# Editing a minibinder against a CENP-V/GFA domain protein

The target is a CENP-V/GFA domain-containing protein from Gammaproteobacteria.

Target sequence: MNGKCLCGLTRFKLNIPRIRAYQCHCSLCRMQSGTASNLGTIVEAKDFEWQSGIHHIKSWVKDTGFTSDFCTNCGSPVPNKLRGMDFYWVPVGAMDASVQVEVVAHLCTNSKVNWVPIPLIATRYGDLPNVAEFIKKLNTF

Starting binder, 77 residues: GITEALEEALEILMKNYAKMSEEEQKELLDEAAKEATEEEIEEYLKEVRKAGSRDYGLEFSMFTQLEMLKIVERRRQ

Predicted complex (target, then binder):
Amino acid sequence: MNGKCLCGLTRFKLNIPRIRAYQCHCSLCRMQSGTASNLGTIVEAKDFEWQSGIHHIKSWVKDTGFTSDFCTNCGSPVPNKLRGMDFYWVPVGAMDASVQVEVVAHLCTNSKVNWVPIPLIATRYGDLPNVAEFIKKLNTF
Amino acid sequence: GITEALEEALEILMKNYAKMSEEEQKELLDEAAKEATEEEIEEYLKEVRKAGSRDYGLEFSMFTQLEMLKIVERRRQ
């Protein structure tokens, strides 16, 4: 599966059969993405490959450690390696539109805005989830 | 409740996470959990998940929880 920033200078590949994604409704994710929630996934580092343009990436880190990596040419969010872990965070909107995506969790629903609904059958976490359950939910194929 | 050592560790991490090395973070958690029961660690993880949702994000939550689970697993062996 291929992904890129808006201008195409930054390119990456995921070596997984499909994407299981989450939507995070926390205020940090809303401000970073500019939308009601940030739609992301976490993949094992062995399943992630940079293909080009990593020298176009800038990392901004909030004083609390919240990280926003983006392409310096177009401003698009791009993947980042999670500190101290063999995982990459991936903005699912950067993936080719043909990829198969299932949203498997809504996180931080205690901070959700009122103007965008969540499906009634959606799995919901008021805050962040138990990490073992979360990793399993995203990486079970 | 969580122990005083785990409360102090959470406070230190929340104030300094971005400034600490990965090794310093692991050492802090190892030391703080040293005398904690599994129940006290579970209560601590609930606080970590709340902190992550409010100010610190998913990476902070995942890192801290994974390190504490490693500590629990080592004790069970």

Nothing here was measured: every structure and outcome comes from computational prediction.

## Trial 1: Y to G at position 17, Q to R at position 25, R to M at position 54, M to L at position 62

The binder's Y17 rests on target G65 and R83, while M62 lies among target I42, L82, M85, V131, F134 and I135. Binder Q25 and R54 only graze the target. The variant is expected to be a much weaker binder, and it has no reliable placement. Losing the aromatic ring, or putting a shorter, branched side chain in the hydrophobic patch, could be responsible.

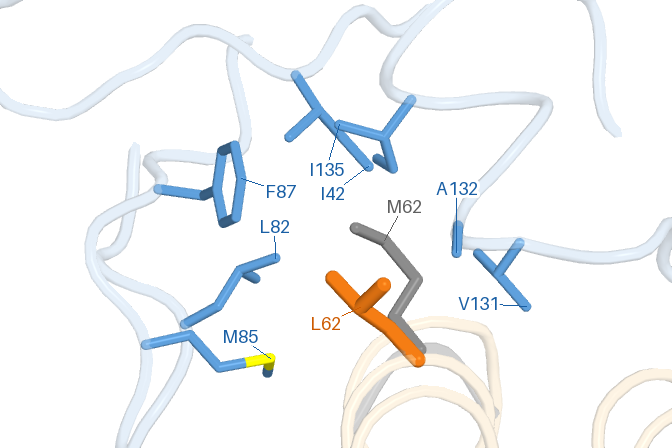
M to L at position 62 near target I42, M85 and V131, with the old side chain gray, the new one orange and target residues blue. Each close-up shows one of several predicted models, with close polar atoms joined by dashes; the text goes by what most predictions agree on, which may be fewer bonds.

## Trial 2: Y to Q at position 17, R to Y at position 49, S to A at position 53, R to K at position 54

Alongside Y17 and the peripheral R54, this trial edits binder R49, which lies along target L128, P129 and N130, and S53, which hydrogen-bonds to target D127. Much weaker binding is predicted, again without a trustworthy pose. Alanine cannot make serine's side-chain hydrogen bond, though that is only one possible cause.

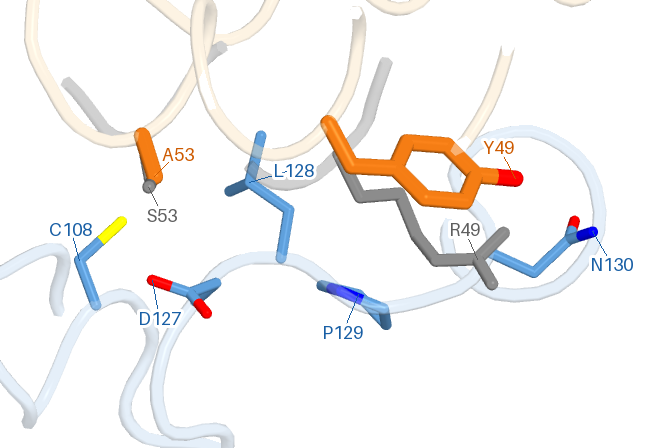
S to A at position 53 and R to Y at position 49, with target C108 and D127 to N130.

## Trial 3: S to F at position 61, L to S at position 66

On the binder's fourth helix, S61 meets target L128, and L66 covers target M85, V131 and I135. The pair is expected to weaken binding greatly. F61 reaches target P129 and V131 as well, but S66 merely brushes M85, and binder Q65 loses its hydrogen bond to P129. The ring may crowd that loop while serine leaves hydrophobic surface uncovered.

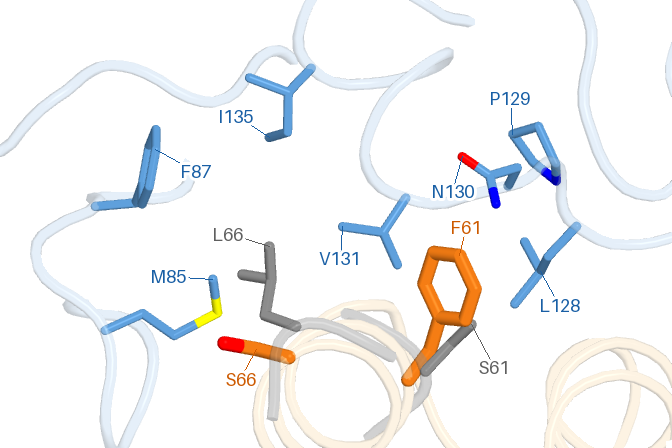
S to F at position 61 and L to S at position 66, with target M85, L128, V131 and I135.

## Trial 4: D to L at position 55, Q to V at position 65

Binder D55 makes a backbone hydrogen bond to target T64, and Q65 hydrogen-bonds to the backbone of target P129 and V131. The result is expected to be a far weaker binder, with no dependable bound structure. Valine has no amide to pair with exposed backbone groups, which may explain part of the loss.

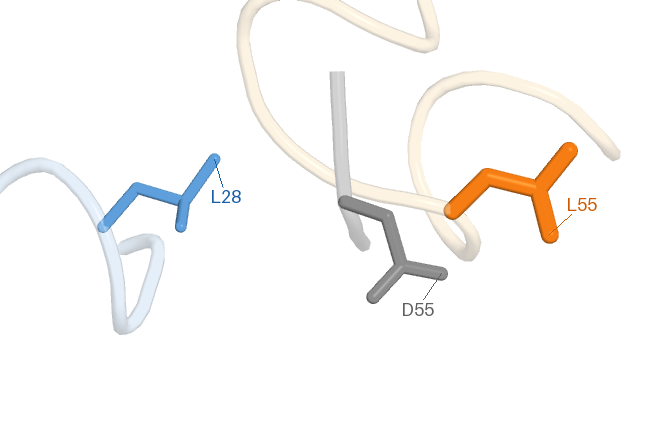
D to L at position 55 near target L28, with the variant laid onto the earlier design's pose.

## Trial 5: G to I at position 52, L to F at position 58, E to W at position 59, Q to I at position 65

Binder G52 skims target L128, and L58 nestles among target Y22, I42, L128 and F134. Binder E59 hydrogen-bonds to the backbone of target R83, and Q65 holds the P129 loop. Predicted binding falls sharply, and the binder cannot be placed with confidence. Added bulk and lost hydrogen-bonding groups are both plausible causes.

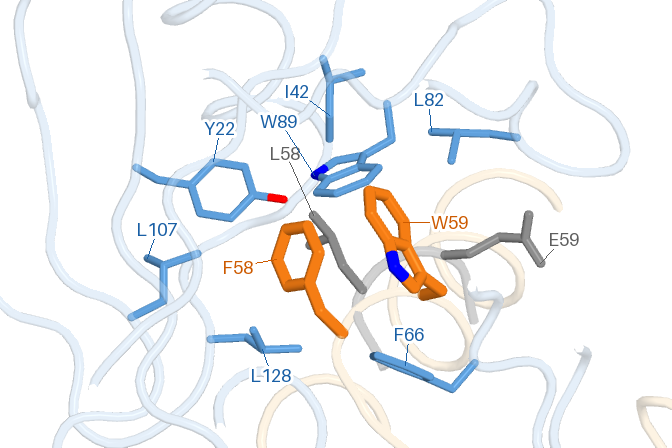
E to W at position 59 and L to F at position 58, with target Y22, I42, L82 and L128.

## Trial 6: Y to F at position 56, L to M at position 69

The binder's Y56 leans on target T64, while L69 just reaches target V131 and A132. This variant is expected to be a stronger binder and becomes the current lead. F56 keeps the T64 contact without a hydroxyl, and M69 settles against A132. Methionine's longer reach may extend the hydrophobic interface, although neither edit is tested alone.

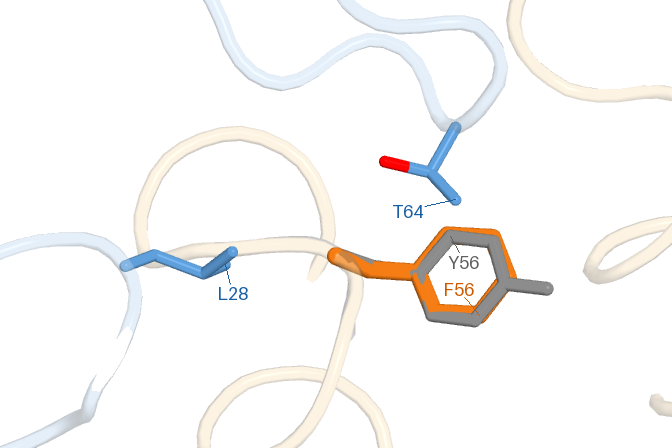
Y to F at position 56, with target L28 and T64.

## Trial 7: L to I at position 58, Q to E at position 65

Binder L58 occupies the target's Y22, I42, L128 and F134 pocket, and Q65 bonds to the target backbone at P129 and V131. Against the current lead, a much weaker binder is expected. I58 touches only target I42 and V131, and binder M62 loses I42 and F134. E65 gains a hydrogen bond to target N130 but gives up P129. Isoleucine's earlier branch may fit poorly, and charged glutamate cannot donate a hydrogen bond as glutamine does.

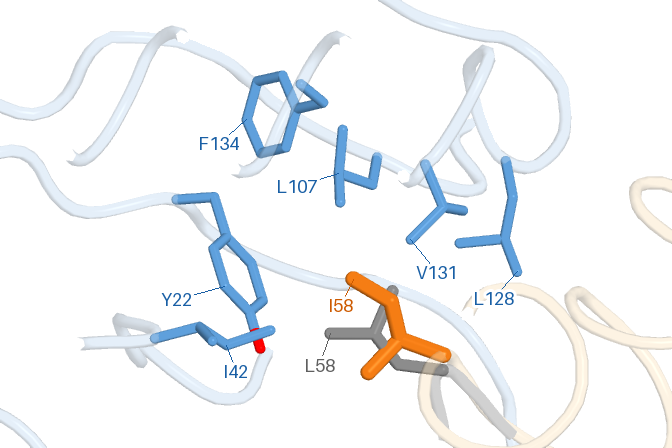
L to I at position 58, with target Y22, I42, L128, V131 and F134.

## Trial 8: E to V at position 22, R to K at position 54

Binder E22, in the second helix, touches target G84, and R54 lies loosely by target S27 and L28. Binding is predicted to strengthen, so both edits join the current lead. V22 contacts target R83 as well as G84, while K54 stays peripheral. Valine may suit the nonpolar stem of the arginine, but its contribution is not isolated.

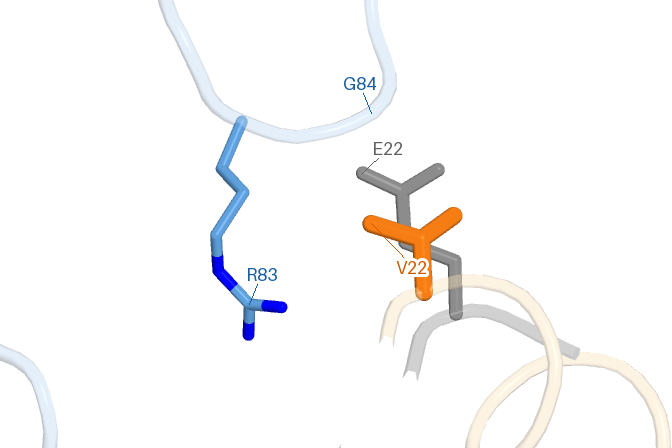
E to V at position 22, with target R83 and G84.

## Trial 9: S to E at position 53, F to Y at position 56, L to A at position 66, M to I at position 69

Binder S53 bonds to target D127, F56 touches T64, and L66 and M69 cover the target surface around M85, V131 and A132. The variant is expected to bind far more weakly. E53 hydrogen-bonds to target S111 instead, Y56 keeps T64, and A66 and I69 make only glancing contact. Thinner hydrophobic cover and an acid beside D127 are likely liabilities.

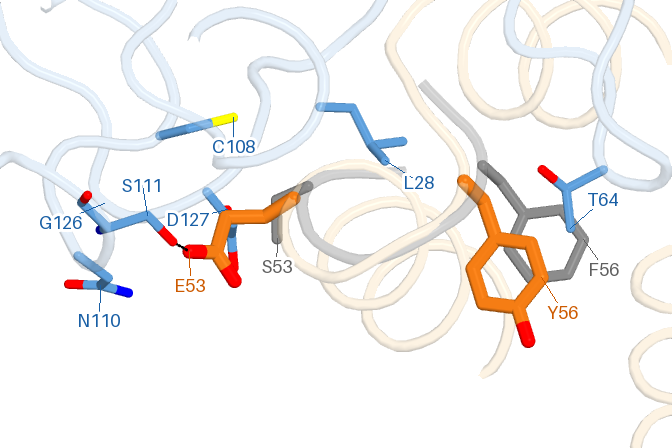
S to E at position 53 and F to Y at position 56, with target T64, C108, S111 and D127.

## Trial 10: A to F at position 18, S to Q at position 53, D to S at position 55, E to L at position 59

Binder A18 skirts target K62 to G65, while S53, D55 and E59 hydrogen-bond to target D127, T64 and R83, respectively. A far weaker binder is expected, and no convincing pose emerges. Disturbing several polar anchors together may be too much, but no contacts are available to confirm this.

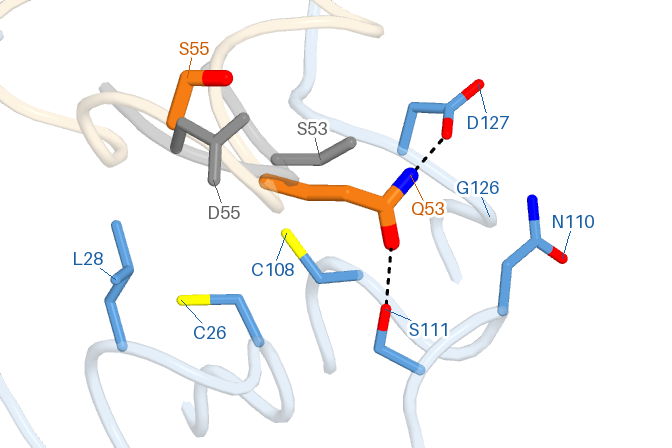
S to Q at position 53 and D to S at position 55, with target L28, C108 and D127.

## Trial 11: S to F at position 21, Q to A at position 65

The binder's loop residue S21 grazes target R83, and Q65 still bonds to the target backbone at P129 and V131. Expected binding is much weaker, with the placement uncertain. As with valine and isoleucine, alanine removes the amide at position 65, although F21 could also contribute.

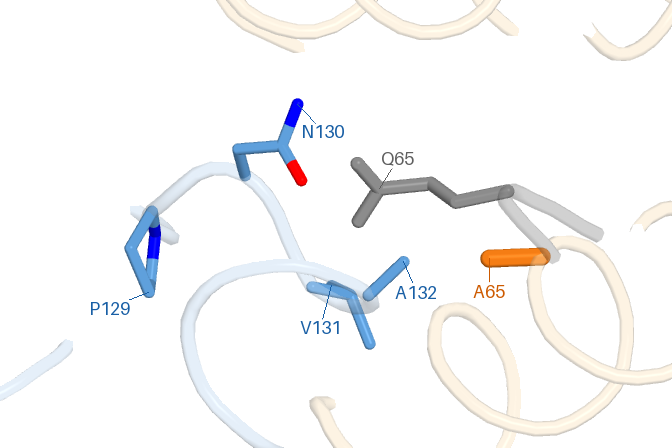
Q to A at position 65, with target P129 to A132.

## Trial 12: R to H at position 49, F to I at position 56

Binder R49 spans target L128 to N130, and F56 rests on target T64. These edits are expected to give a much weaker binder. H49 meets L128 and V131, I56 retains T64, and binder L58 and M62 both lose target F134. The shorter histidine may let the central helix sit differently.

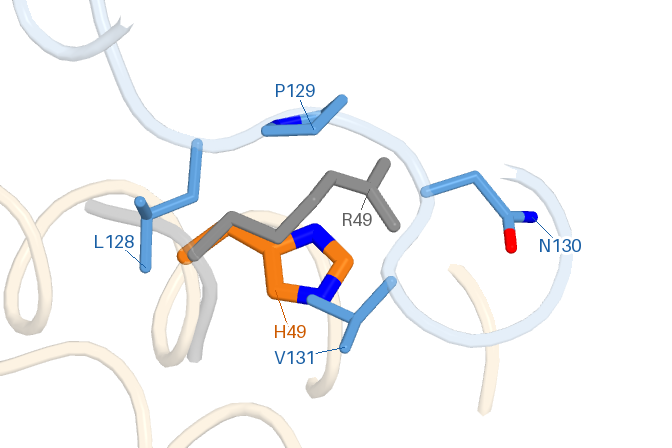
R to H at position 49, with target L128 to V131.

## Trial 13: M to W at position 20, R to I at position 49, F to M at position 56, S to L at position 61

Binder M20 makes a backbone hydrogen bond to target R83, R49 and S61 flank target L128, and F56 meets T64. The prediction is for far weaker binding. W20, M56 and L61 preserve their predecessors' contacts, but I49 reaches only L128, and binder S53 loses its D127 bond. Reduced reach at position 49 or crowding at position 61 may unsettle this edge.

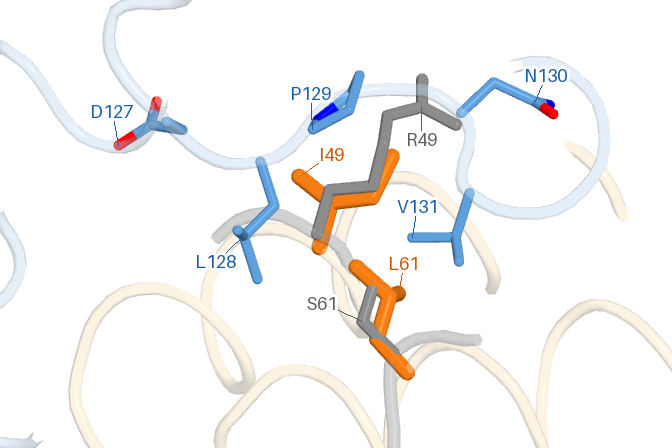
R to I at position 49 and S to L at position 61, with target D127 to V131.

## Trial 14: S to D at position 53, F to L at position 56, L to G at position 58, E to D at position 59

Binder S53, F56 and E59 engage target D127, T64 and R83, respectively, around the pocket-filling L58. The variant is expected to be a far weaker binder. Its pose shifts: L56 enters the pocket that L58 held, D53 forms a salt bridge with target K62, and D59 moves to target G65. Glycine's lack of a side chain probably encourages the rearrangement.

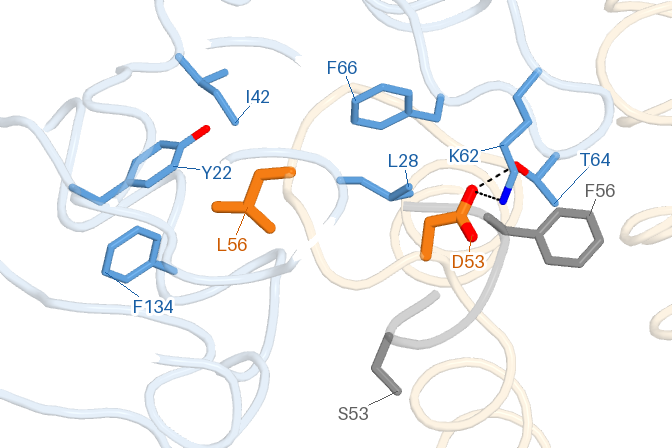
S to D at position 53 and F to L at position 56 near target Y22, I42 and K62, with the old binder laid onto the new pose.

## Trial 15: Y to K at position 17, L to F at position 58

In the current lead, binder Y17 lies against target R83 and L58 fills its pocket. Binding is expected to be much weaker. K17 turns to target T64, F58 misses target Y22, and binder M62 loses target F134. Phenylalanine may be the wrong shape for the pocket, and lysine's charge is an unpromising neighbor for R83.

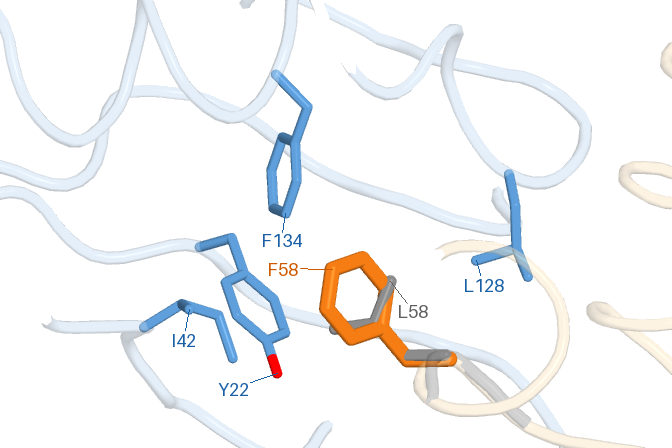
L to F at position 58, with target Y22, I42, L128 and F134.

## Trial 16: Q to I at position 25, E to G at position 35, F to I at position 63, E to K at position 73

Binder Q25 now hydrogen-bonds to target R83, and F63 covers target G84 and M85. Binder E35 and E73 have no lasting target contact. A stronger binder is expected, and all four edits pass into the current lead. I25 and I63 touch the target only lightly, G35 and K73 make no steady contact, and binder Y17 regains target G65 while L66 loses I135. These contacts do not explain the gain.

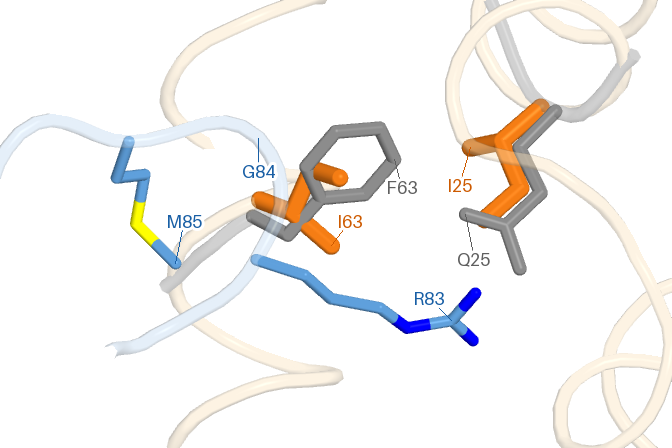
F to I at position 63 and Q to I at position 25, with target R83, G84 and M85.

## Trial 17: R to L at position 49, M to K at position 62

Binder R49 follows the target's L128 to N130 loop, and M62 sits among target L82, M85, V131, F134 and I135. The variant is expected to bind much more weakly and lacks a credible pose. Placing a charge in that hydrophobic patch is probably costly, and leucine also shortens the reach at position 49.

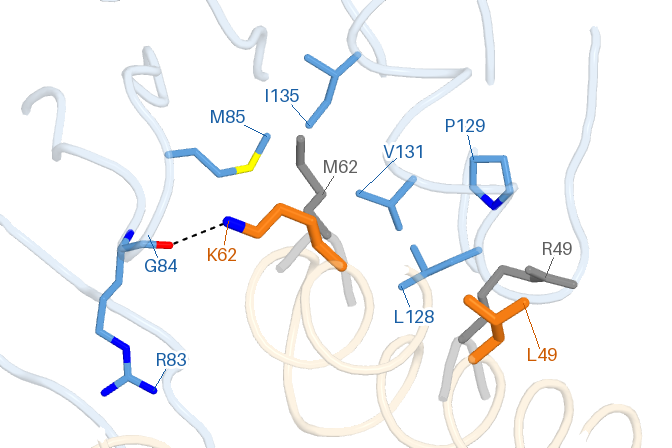
M to K at position 62 and R to L at position 49, with target M85, L128, V131 and I135.

## Trial 18: R to I at position 49, K to R at position 50, K to R at position 54, I to V at position 63

Binder R49 and K50 together cover target D127 to N130, while K54 and I63 make light contacts. Predicted binding drops steeply. I49 only skims the loop, R50 and R54 make no stable contact, and V63 remains marginal. Binder S53 trades its D127 bond for one to the target L128 backbone, suggesting that the third helix has loosened its hold.

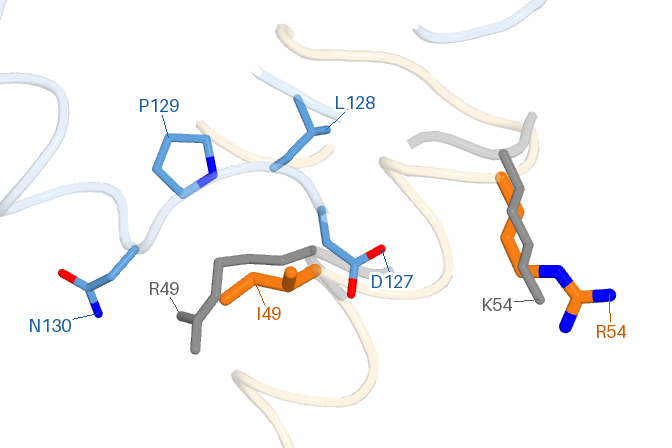
R to I at position 49 and K to R at position 54, with target D127 to N130.

## Trial 19: K to R at position 50, K to L at position 54, F to Y at position 56, S to W at position 61

Binder K50, F56 and S61 touch target D127, T64 and L128, respectively, and K54 grazes S27 and L28. This is expected to be a far weaker binder. R50 and L54 contribute little contact, and Y56 keeps T64. W61 spreads across target L128, P129, V131 and F134 and hydrogen-bonds to P129, but binder L58 loses target Y22. As with phenylalanine and leucine, bulk at position 61 may displace its neighbors.

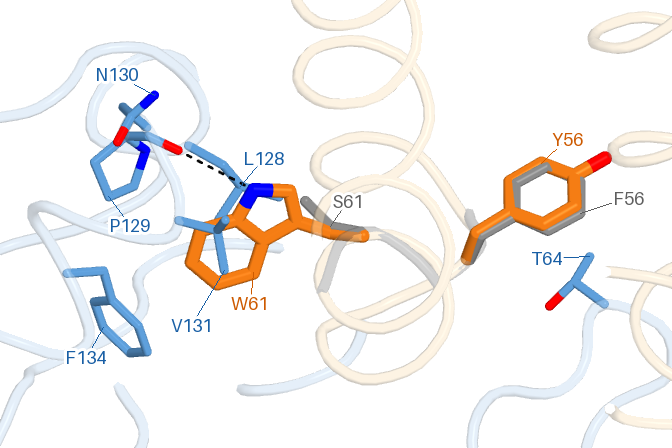
S to W at position 61 and F to Y at position 56, with target T64, L128, P129 and F134.

## The final design and what the target wants

The best design comes from trial 16 and also carries the edits of trials 6 and 8. It has a confidently modelled interface and is expected to be a far stronger binder than the starting design.

Final sequence: GITEALEEALEILMKNYAKMSVEEIKELLDEAAKGATEEEIEEYLKEVRKAGSKDFGLEFSMITQLEMMKIVKRRRQ

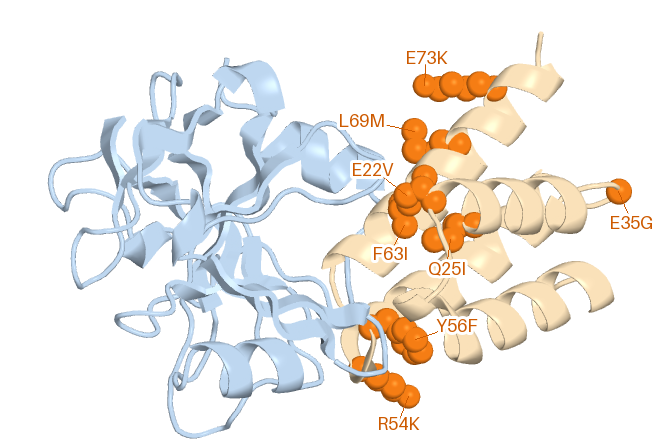
The final complex, with the target pale blue, the binder pale orange and side chains that differ from the start as orange spheres.

The predictions favor a hydrophobic center on the binder's fourth helix: leucine at 58 for the target's Y22, I42, L128 and F134 pocket, methionine at 62 for the L82, M85 and F134 patch, and leucine at 66 over M85 and V131. Around it, they favor binder Q65 bonded to the backbone of target P129 and V131, the long R49 and small polar S53 along the target's D127 loop, D55 by target T64, and Y17 and E59 against target R83. The gains come at the margins, in designs with nonpolar V22, F56 and M69.

The predictions disfavor bulk at binder position 61, charge at 62, small residues at 66, a different shape at 58 and loss of the amide at 65. Because every trial combines edits, these preferences are inferences from recurring patterns.